# Substitutions in an antibody Fv against a RelE/StbE family toxin

The binder covered two adjoining parts of the target: a loop ending in a run of acidic residues, and a strand surface bearing aromatic and aliphatic side chains. The target was an addiction module toxin of the RelE/StbE family, from the Terrabacteria group. All structures and binding outcomes here were computed, not measured.

Target sequence: MDYKIEFSKKAKKQFKSLPKLFQERLAPQINALASNPRPRGSIQLSGVEEDVYRIRVGDYRIVYEIYDKILLVWIIEMGHRREVYRKK

Starting Fv: VH: QVQLVQSGAEVKKPGSSVKVSCKASGYTFNIRSINWVRQAPGQGLEWIGQIHTNFAVTNYNAKFQGRVTITVDKSTTTAYMELSSLRSEDTAVYFCAGYVFSAGQDVRLYWGQGTTVTVSS VL: DIQMTQSPSSLSASVGDRVTITCKASQDIGKYLAWYQQKPGKAPKFLIYYASRRVWGVPDRFSGSGSGTDFTLTISSLQPEDFATYFCQQNYKKTRTFGQGTKLEIK

Predicted structure:
């Protein structure tokens, strides 16, 4: 039972802007969501919707949404934790 | 800011259908889901269903399964709720509510003004 | 189906009172419980989500607690504008169910 992985326009841009070494580190973690969209260590972010999650790889985070009815993982955004806080 | 404007009041005969619209306006359409809730005169709130605007995934209250269809038209930023095989007990005010999930995980729920649907012979 | 039962169905209280409204779910819903306020002729107002998280702009006198099956909404010092009907709503998984409502009347 494999989920399809799709990226938002924002997430595509964020991923492409990462140094290649970090792309290579993050890609396997994102791809693993296809077979296990709720891995150990994932954190549910929504208090009113149960399907928005975050996983972390080092100081990077990946925020995604799960659509079980259509077997889809939608990558909403990603980035370095410190960079996100600084921009806000 | 987001505003939800619903279509006007409807008077319907039993056995017919009604389609209520809920148009989002304001700054960008950031609504993650549109929920439909109704309230019969003197009664409590009843959830009808929802649509997630991303990919149009729907969830319905089992009571309405088979007679309700919720859709979204992204080009007009409008959601629709169609209820078929109307009966007198479907007389109610129908509300749409848009759920917005903002940066920092703040939650906002915006309500339409309500649409009165009266089912009578 | 997840059923939500509120208590009491109605209550009367005076300005300044501490008011407690309870909501019981027919099964474990974790913390996926919301509270709404509704005044006659108006759309409901979102107060609390995830059992205890106050929606932005909601006065501090409103608080929520509970998990699993038993939940509470508390108004610590009742104000005249708090006269309304209060609804809990489960939002566990893909369904939503409202409680029957609690009408709060001011003496």
């Amino acid at each position: 039972m494999d989920y399809k992985i799709e990226f938002s326009k924002k997430a595509k841009k964020q991923f492409k802007s990462l140094p290649k070494l970090f792309q290579e580190r993050l890609a396997p973690q994102i791809n693993a969501l296809a077979s296990n969209p709720r891995p150990r260590g994932s954190i549910q972010l929504s208090g009113v919707e149960e399907d928005v999650y975050r996983i972390r790889v080092g100081d990077y985070r990946i925020v995604y949404e799960i659509y079980d009815k259509i077997l889809l993982v939608w990558i909403i955004e990603m980035g370095h934790r410190r960079e996100v806080y600084r921009k806000k | 800011q987001v505003q939800l404007v619903q279509s006007g009041a409807e008077v319907k005969k039993p056995g017919s259908s009604v389609k209520v619209s809920c148009k989002a306006s304001g700054y960008t359409f950031n609504i993650r889901s549109i929920n439909w809730v109704r309230q019969a005169p003197g009664q409590g709130l009843e959830w009808i269903g929802q649509i997630h605007t991303n990919f149009a995934v729907t969830n319905y209250n089992a009571k309405f399964q088979g007679r309700v269809t919720i859709t979204v038209d992204k080009s007009t930023t409008t959601a629709y709720m169609e209820l078929s095989s109307l009966r007198s007990e479907d007389t109610a005010v129908y509300f749409c509510a848009g759920y917005v999930f903002s940066a920092g995980q703040d939650v906002r729920l915006y309500w339409g003004q309500g649409t009165t649907v009266t089912v009578s012979s | 189906d997840i059923q939500m039962t509120q208590s009491p169905s109605s209550l009367s209280a005076s300005v300044g009172d501490r008011v407690t409204i309870t909501c019981k779910a027919s099964q474990d819903i974790g913390k996926y419980l919301a509270w709404y306020q509704q005044k006659p002729g108006k759309a409901p107002k979102f107060l609390i989500y995830y059992a205890s998280r106050r929606v932005w702009g909601v006065p501090d006198r409103f608080s929520g607690s509970g998990s699993g099956t038993d939940f509470t909404l508390t108004i610590s010092s009742l104000q005249p504008e708090d006269f309304a009907t209060y609804f809990c709503q489960q939002n566990y998984k893909k369904t939503r169910t409202f409680g029957q409502g609690t009408k709060l009347e001011i003496k």

Numbering is sequential along each chain, and binder residues are marked heavy or light. At the start, the light chain and heavy CDR3 met the target loop from Q44 to D51. Heavy CDR2 lay against target Y67, K69, I70, L72 and W74, while heavy R32 paired with target E65.

## Light K94H

Light K94, in CDR3, formed a salt bridge with target D51. Histidine was expected to leave affinity about the same, so the starting design remained the current lead. Light H94 hydrogen-bonded to the same aspartate, and contacts appeared from heavy S33 to target E49 and from heavy F101 to target L45. These may have offset the lost charge pair.

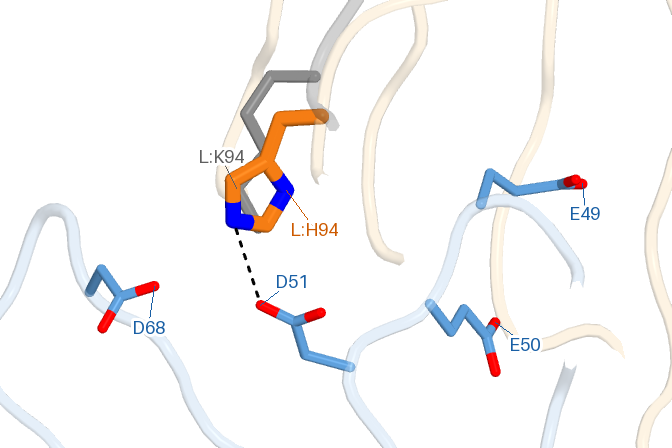
Light K94H is shown with the old side chain gray, the new one orange, and target E49, E50, D51 and D68 blue. Here and below, any dashes link polar atoms that lie close in one sampled model; the discussion ignores those that don't recur across predictions.

## Light Y32W

In CDR1, light Y32 lay against target Q44 and G47 and hydrogen-bonded to the glutamine. Tryptophan was expected to enhance affinity, and this variant became the current lead. Light W32 gave up the hydrogen bond but extended its reach over target V48, E49 and E50, while heavy S33 gained a hydrogen bond to target E49. Broader coverage of the loop by the larger ring probably outweighed the lost bond.

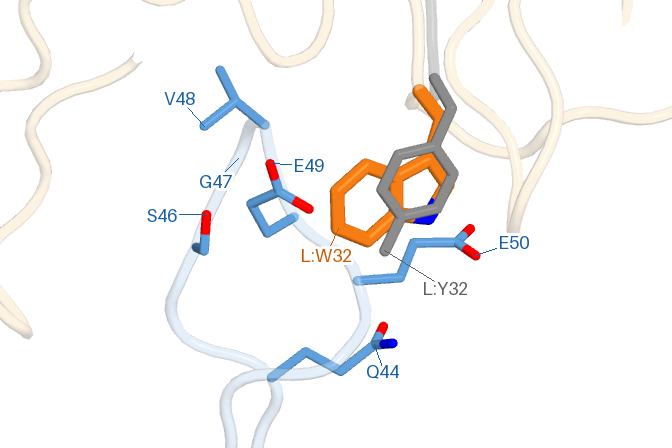
Light Y32W is shown beside target Q44 and S46 through E50.

## Heavy F55V

Heavy F55, in CDR2, rested on target Y67, I70, L72 and W74. Shrinking it to valine made little difference to predicted affinity, and the current lead was kept. Heavy V55 touched only target Y67 and L72, suggesting that a small hydrophobic group was enough for this patch.

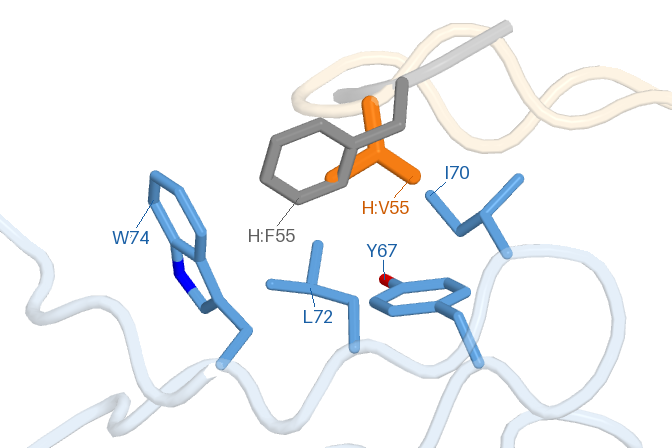
Heavy F55V is shown with target Y67, I70, L72 and W74.

## Heavy R32L and heavy T58P

Heavy R32, in CDR1, formed a salt bridge with target E65 and touched target I76, while the backbone of heavy T58, in CDR2, hydrogen-bonded to target K69. Substituting leucine and proline, respectively, was expected to reduce affinity sharply, and neither was kept. The complex could not be modelled with confidence, leaving the new contacts unknown. Leucine removed a charge, and proline removed a backbone amide hydrogen and restricted the chain, so either or both could have been responsible.

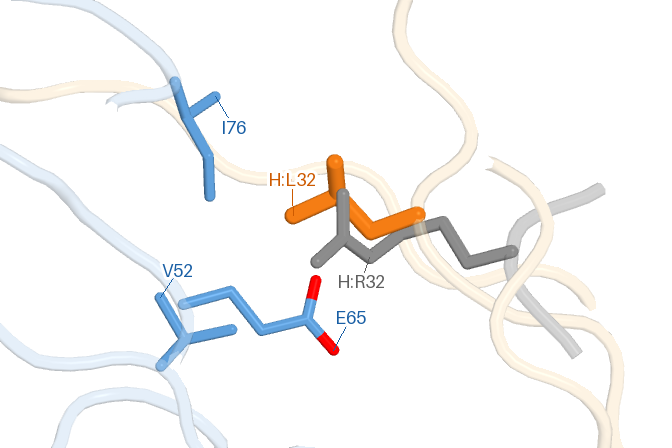
Heavy R32L is shown with target V52, E65 and I76.

## Heavy V57M

Heavy V57, in CDR2, sat against target Y67, K69 and I70. Methionine was expected to reduce affinity and was set aside. It retained target Y67 and K69, but both it and heavy F55 lost contact with target I70. The long, flexible side chain may have fitted this spot less well than compact valine.

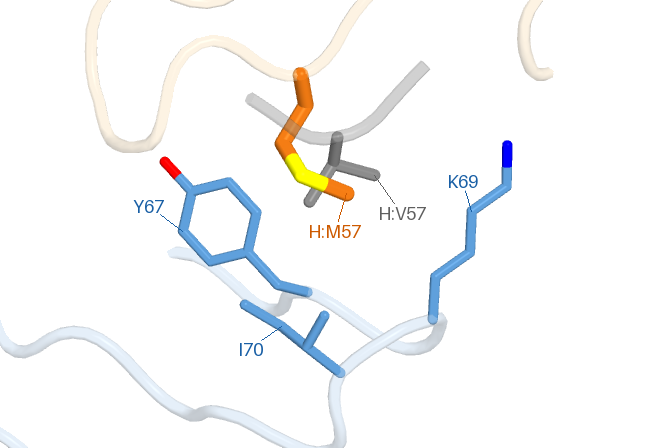
Heavy V57M is shown near target Y67, K69 and I70.

## Heavy F29E and heavy F55V

This variant placed glutamate at heavy F29, a CDR1 residue with no persistent target contact, and valine at heavy F55, which touched target Y67, I70, L72 and W74. Together they were expected to enhance affinity, and both entered the current lead. Heavy V55 met target Y67, L72 and W74, while heavy E29 made no lasting contact. Because the valine alone had been neutral, the gain probably depended on heavy F29E, by itself or in combination. The contacts did not explain why.

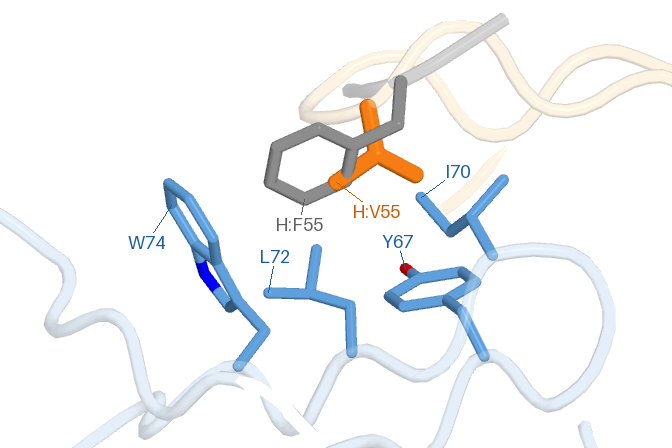
Heavy F55V is shown against target Y67, I70, L72 and W74.

## Heavy T58Q

Heavy T58 held target K69 through a backbone hydrogen bond. With glutamine there, expected affinity was essentially unchanged, and threonine stayed. The bond persisted, as seemed reasonable for an interaction made by the main chain.

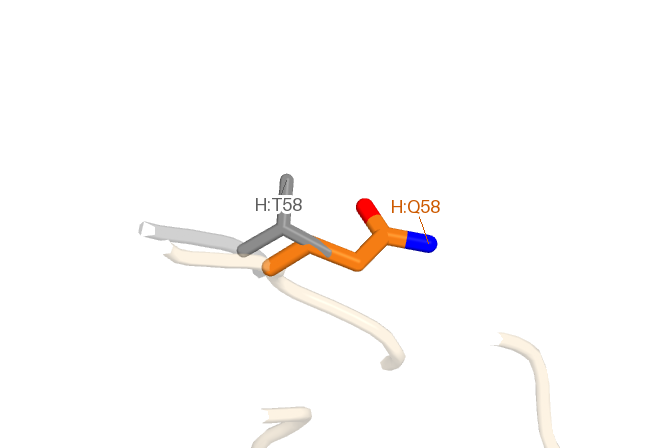
Heavy T58Q is shown with no target residue close enough to be drawn.

## Heavy A103V

In CDR3, heavy A103 touched target E77 and made a backbone hydrogen bond to it. Valine was expected neither to enhance nor to reduce affinity appreciably, and was not adopted. It contacted target E77 and V84 but lost the hydrogen bond, apparently an even trade.

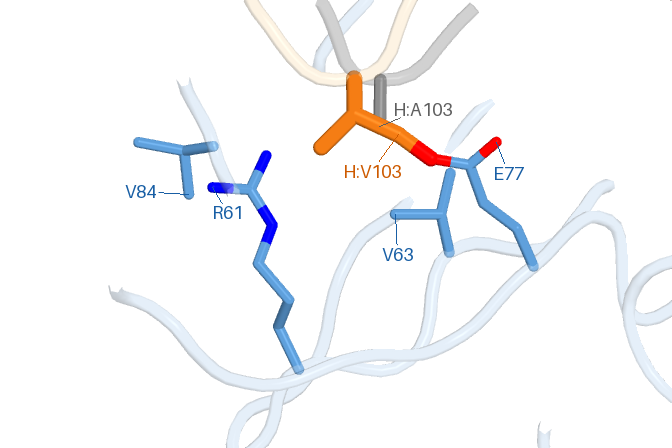
Heavy A103V is shown with target R61, V63, E77 and V84.

## Heavy F101T and light W32I

Heavy F101, in CDR3, contacted target L45, S46 and V52, and light W32 covered target Q44 and G47 through E50. Replacing them with threonine and isoleucine, respectively, was expected to reduce affinity, so both rings stayed. Heavy T101 had no consistent contact, and light I32 only grazed target S46 and G47. Hydrogen bonds from heavy N59 to target K69 and from light K93 to target E50 also disappeared, as did contact between light Y49 and target G47. The smaller side chains probably left the loop poorly covered, though their separate effects were unresolved.

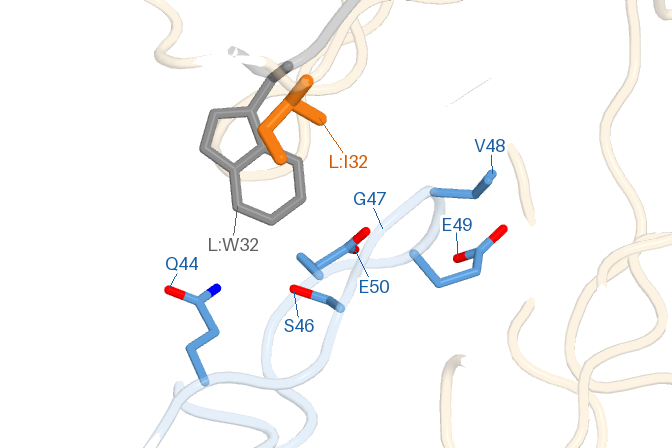
Light W32I is shown alongside target Q44 and S46 through E50.

## Heavy Q105Y

Heavy Q105, in CDR3, had no regular partner on the target. Tyrosine left predicted affinity about where it was and was not carried forward. Its ring reached target Y85, but this apparently peripheral contact added little.

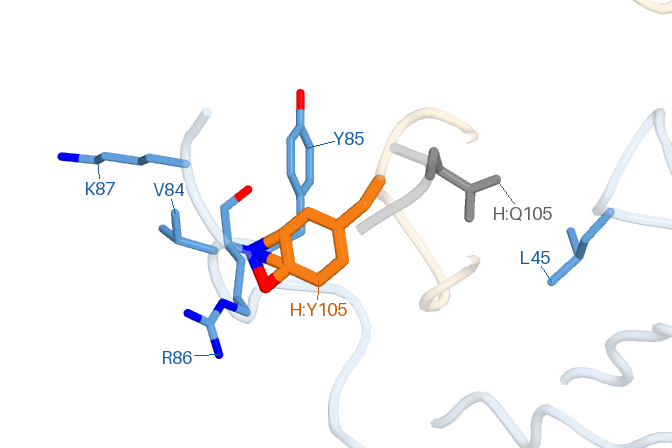
Heavy Q105Y is shown with target L45 and V84 through K87.

## Heavy T58D and light Y49Q

Aspartate replaced heavy T58, whose backbone bonded to target K69, and glutamine replaced light Y49, a framework residue lying on target G47 and V48. No clear change in affinity was expected, and the current lead stood. Heavy D58 kept the backbone bond and added a salt bridge to target K69, while light Q49 hydrogen-bonded to the backbone of target G47. Heavy Y99 gained contact with target E49, and heavy N59 lost its bond to target K69. The gains may simply have balanced the lost bond and aromatic packing.

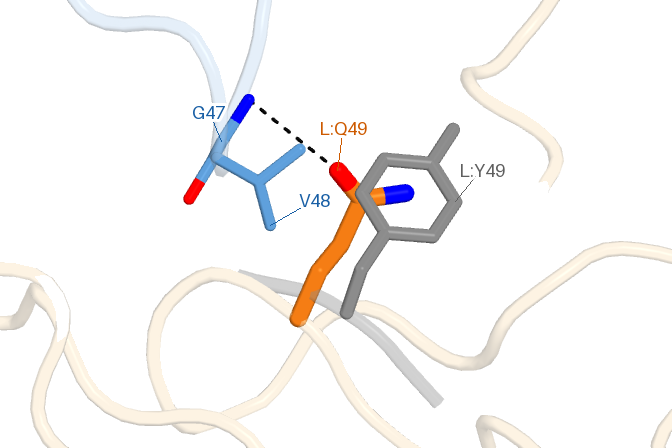
Light Y49Q is shown beside target G47 and V48.

## Heavy R32Y

Heavy R32, which paired with target E65 and touched target I76, was changed to tyrosine. This substitution was expected to reduce affinity and was dropped. The ring lay against target E49 and E65 without a salt bridge, suggesting that this acidic site preferred a positive charge to neutral bulk.

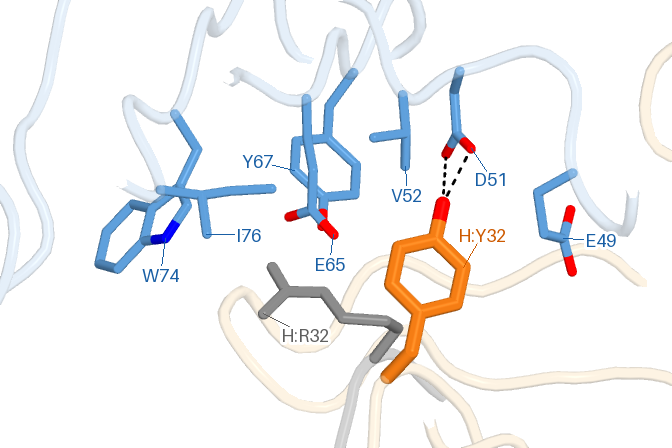
Heavy R32Y is shown among target residues including E49, E65 and I76.

## Light Y92F

Light Y92, in CDR3, only brushed target E50. Predicted affinity was similar with phenylalanine, and tyrosine was retained. The contact remained marginal, so the hydroxyl seemed to contribute little.

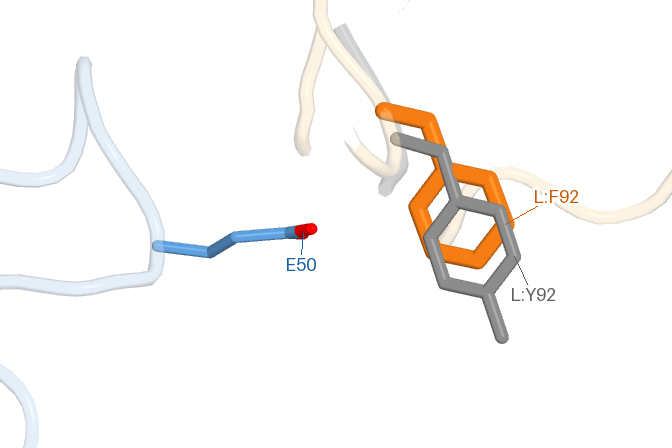
Light Y92F is shown next to target E50.

## Light Y49L

Light Y49 lay over target G47 and V48. Leucine was expected to hold affinity roughly level and was not taken forward. It kept only the contact with target G47, while heavy Y99 gained target E49 and heavy N59 lost its bond to target K69. As the glutamine variant had also suggested, a ring seemed dispensable here.

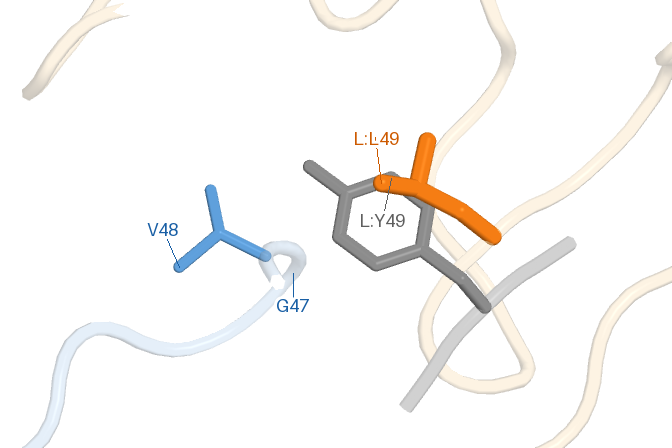
Light Y49L is shown with target G47 and V48.

## Heavy R32L and light K94R

Leucine replaced heavy R32, the partner of target E65 and I76, and arginine replaced light K94, the partner of target D51. The pair was expected to reduce affinity, leaving the current lead in place. Heavy L32 made only glancing contact with target E49, V52, E65 and I76. Light R94 formed salt bridges with target E49, D51 and E65, touched target Y67 and bonded to the backbone of target I66. Elsewhere, heavy F101 gained target V63, light W32 gained target S46, and heavy N59 lost its bond to target K69.

Given the tyrosine result, losing heavy R32 was the likelier cause, although neither substitution was tested alone. New salt bridges from another position apparently did not compensate.

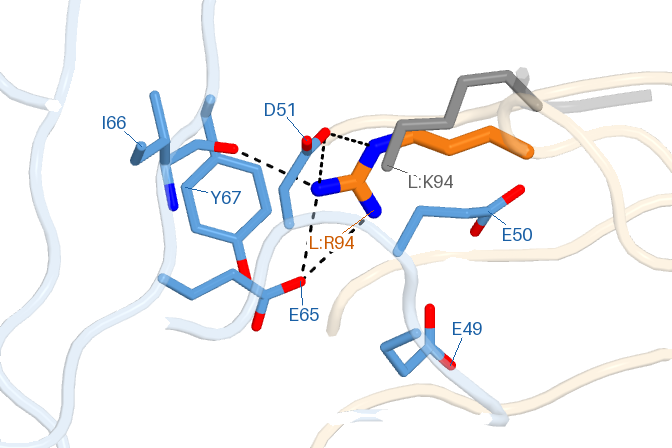
Light K94R is shown with target E49, E50, D51, E65, I66 and Y67.

## Heavy N54D

Heavy N54, in CDR2, rested against target W74. Aspartate was expected to enhance affinity, and this variant became the current lead. Heavy D54 kept the packing and added a hydrogen bond to target W74, although heavy N59 lost its bond to target K69. The carboxylate probably offered the indole NH a better acceptor with almost no change in size.

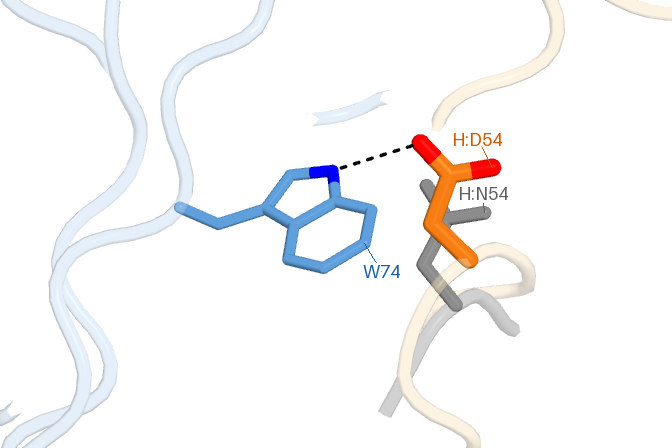
Heavy N54D is shown beside target W74.

## Heavy V55I and light Y50F

Heavy V55 contacted target Y67, L72 and W74, and light Y50, in CDR2, lay on target G47. With isoleucine and phenylalanine in their respective places, a large reduction in affinity was expected, and neither was kept. Heavy I55 had the same partners as valine, but heavy V57 lost target I70, and light F50 shifted to target S46. These modest changes did not readily explain so large a drop, and neither substitution could be singled out.

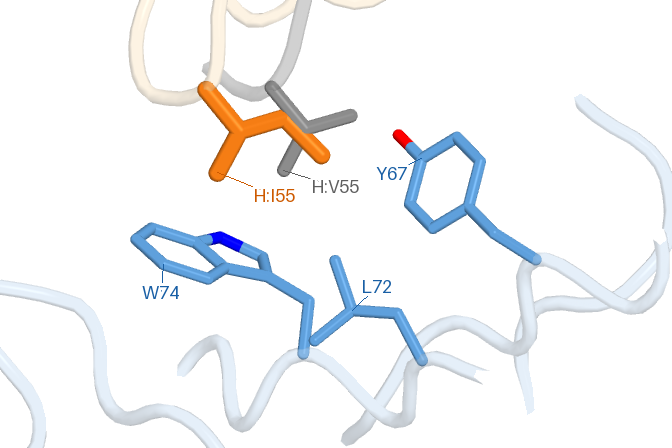
Heavy V55I is shown with target Y67, L72 and W74.

## Heavy V55N

Heavy V55, still against target Y67, L72 and W74, was changed to asparagine. This was expected to reduce affinity greatly, so valine stayed. Heavy N55 retained only target W74. Heavy H52 gained a hydrogen bond to target Y67, and light K94 reached target E65 and Y67. The polar amide probably suited this hydrophobic patch poorly, whereas both phenylalanine and valine had been accommodated.

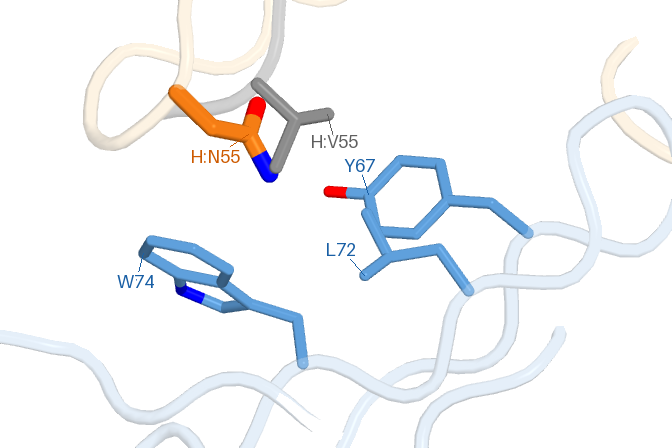
Heavy V55N is shown near target Y67, L72 and W74.

## The design with light Y32W and heavy F29E, F55V and N54D

The best design overall carried these four substitutions. Together they were expected to enhance affinity greatly over the start, and the interface was modelled with confidence.

Final Fv: VH: QVQLVQSGAEVKKPGSSVKVSCKASGYTENIRSINWVRQAPGQGLEWIGQIHTDVAVTNYNAKFQGRVTITVDKSTTTAYMELSSLRSEDTAVYFCAGYVFSAGQDVRLYWGQGTTVTVSS VL: DIQMTQSPSSLSASVGDRVTITCKASQDIGKWLAWYQQKPGKAPKFLIYYASRRVWGVPDRFSGSGSGTDFTLTISSLQPEDFATYFCQQNYKKTRTFGQGTKLEIK

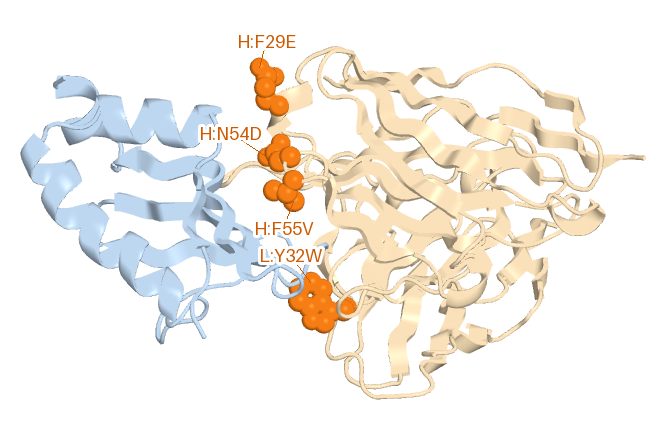
The whole final complex is shown with the target pale blue, the binder pale orange and the side chains that differ from the start as orange spheres.

Along the target loop from Q44 to D51, the predictions favored broad aromatic coverage. Tryptophan was preferred to tyrosine at light 32, with heavy F101, heavy Y99 and light Y50 also lining the loop. The target's acidic residues were met by positive side chains: heavy R32 at target E65, light R96 at target E49 and light K94 at target D51. Every variant lacking heavy R32 had lower predicted affinity, whereas light 94 tolerated histidine.

On the target patch formed by Y67, I70, L72 and W74, the predictions favored a nonpolar residue at heavy 55, where valine sufficed, a compact valine at heavy 57, and aspartate as a hydrogen-bond acceptor at heavy 54. They also favored glutamate at heavy 29 alongside heavy V55, for reasons the contacts did not reveal. The substitutions tried at light 49, light 92, heavy 103 and heavy 105 made little difference.

The predictions argued against neutral replacements for heavy R32, asparagine at heavy 55 and methionine at heavy 57. They also disfavored shrinking heavy F101 and light W32 together, combining heavy T58P with heavy R32L, and pairing heavy V55I with light Y50F. Overall, they favored a binder that covered the loop with rings, kept an arginine at heavy 32 facing target E65, and met the hydrophobic strand surface with close-fitting nonpolar side chains.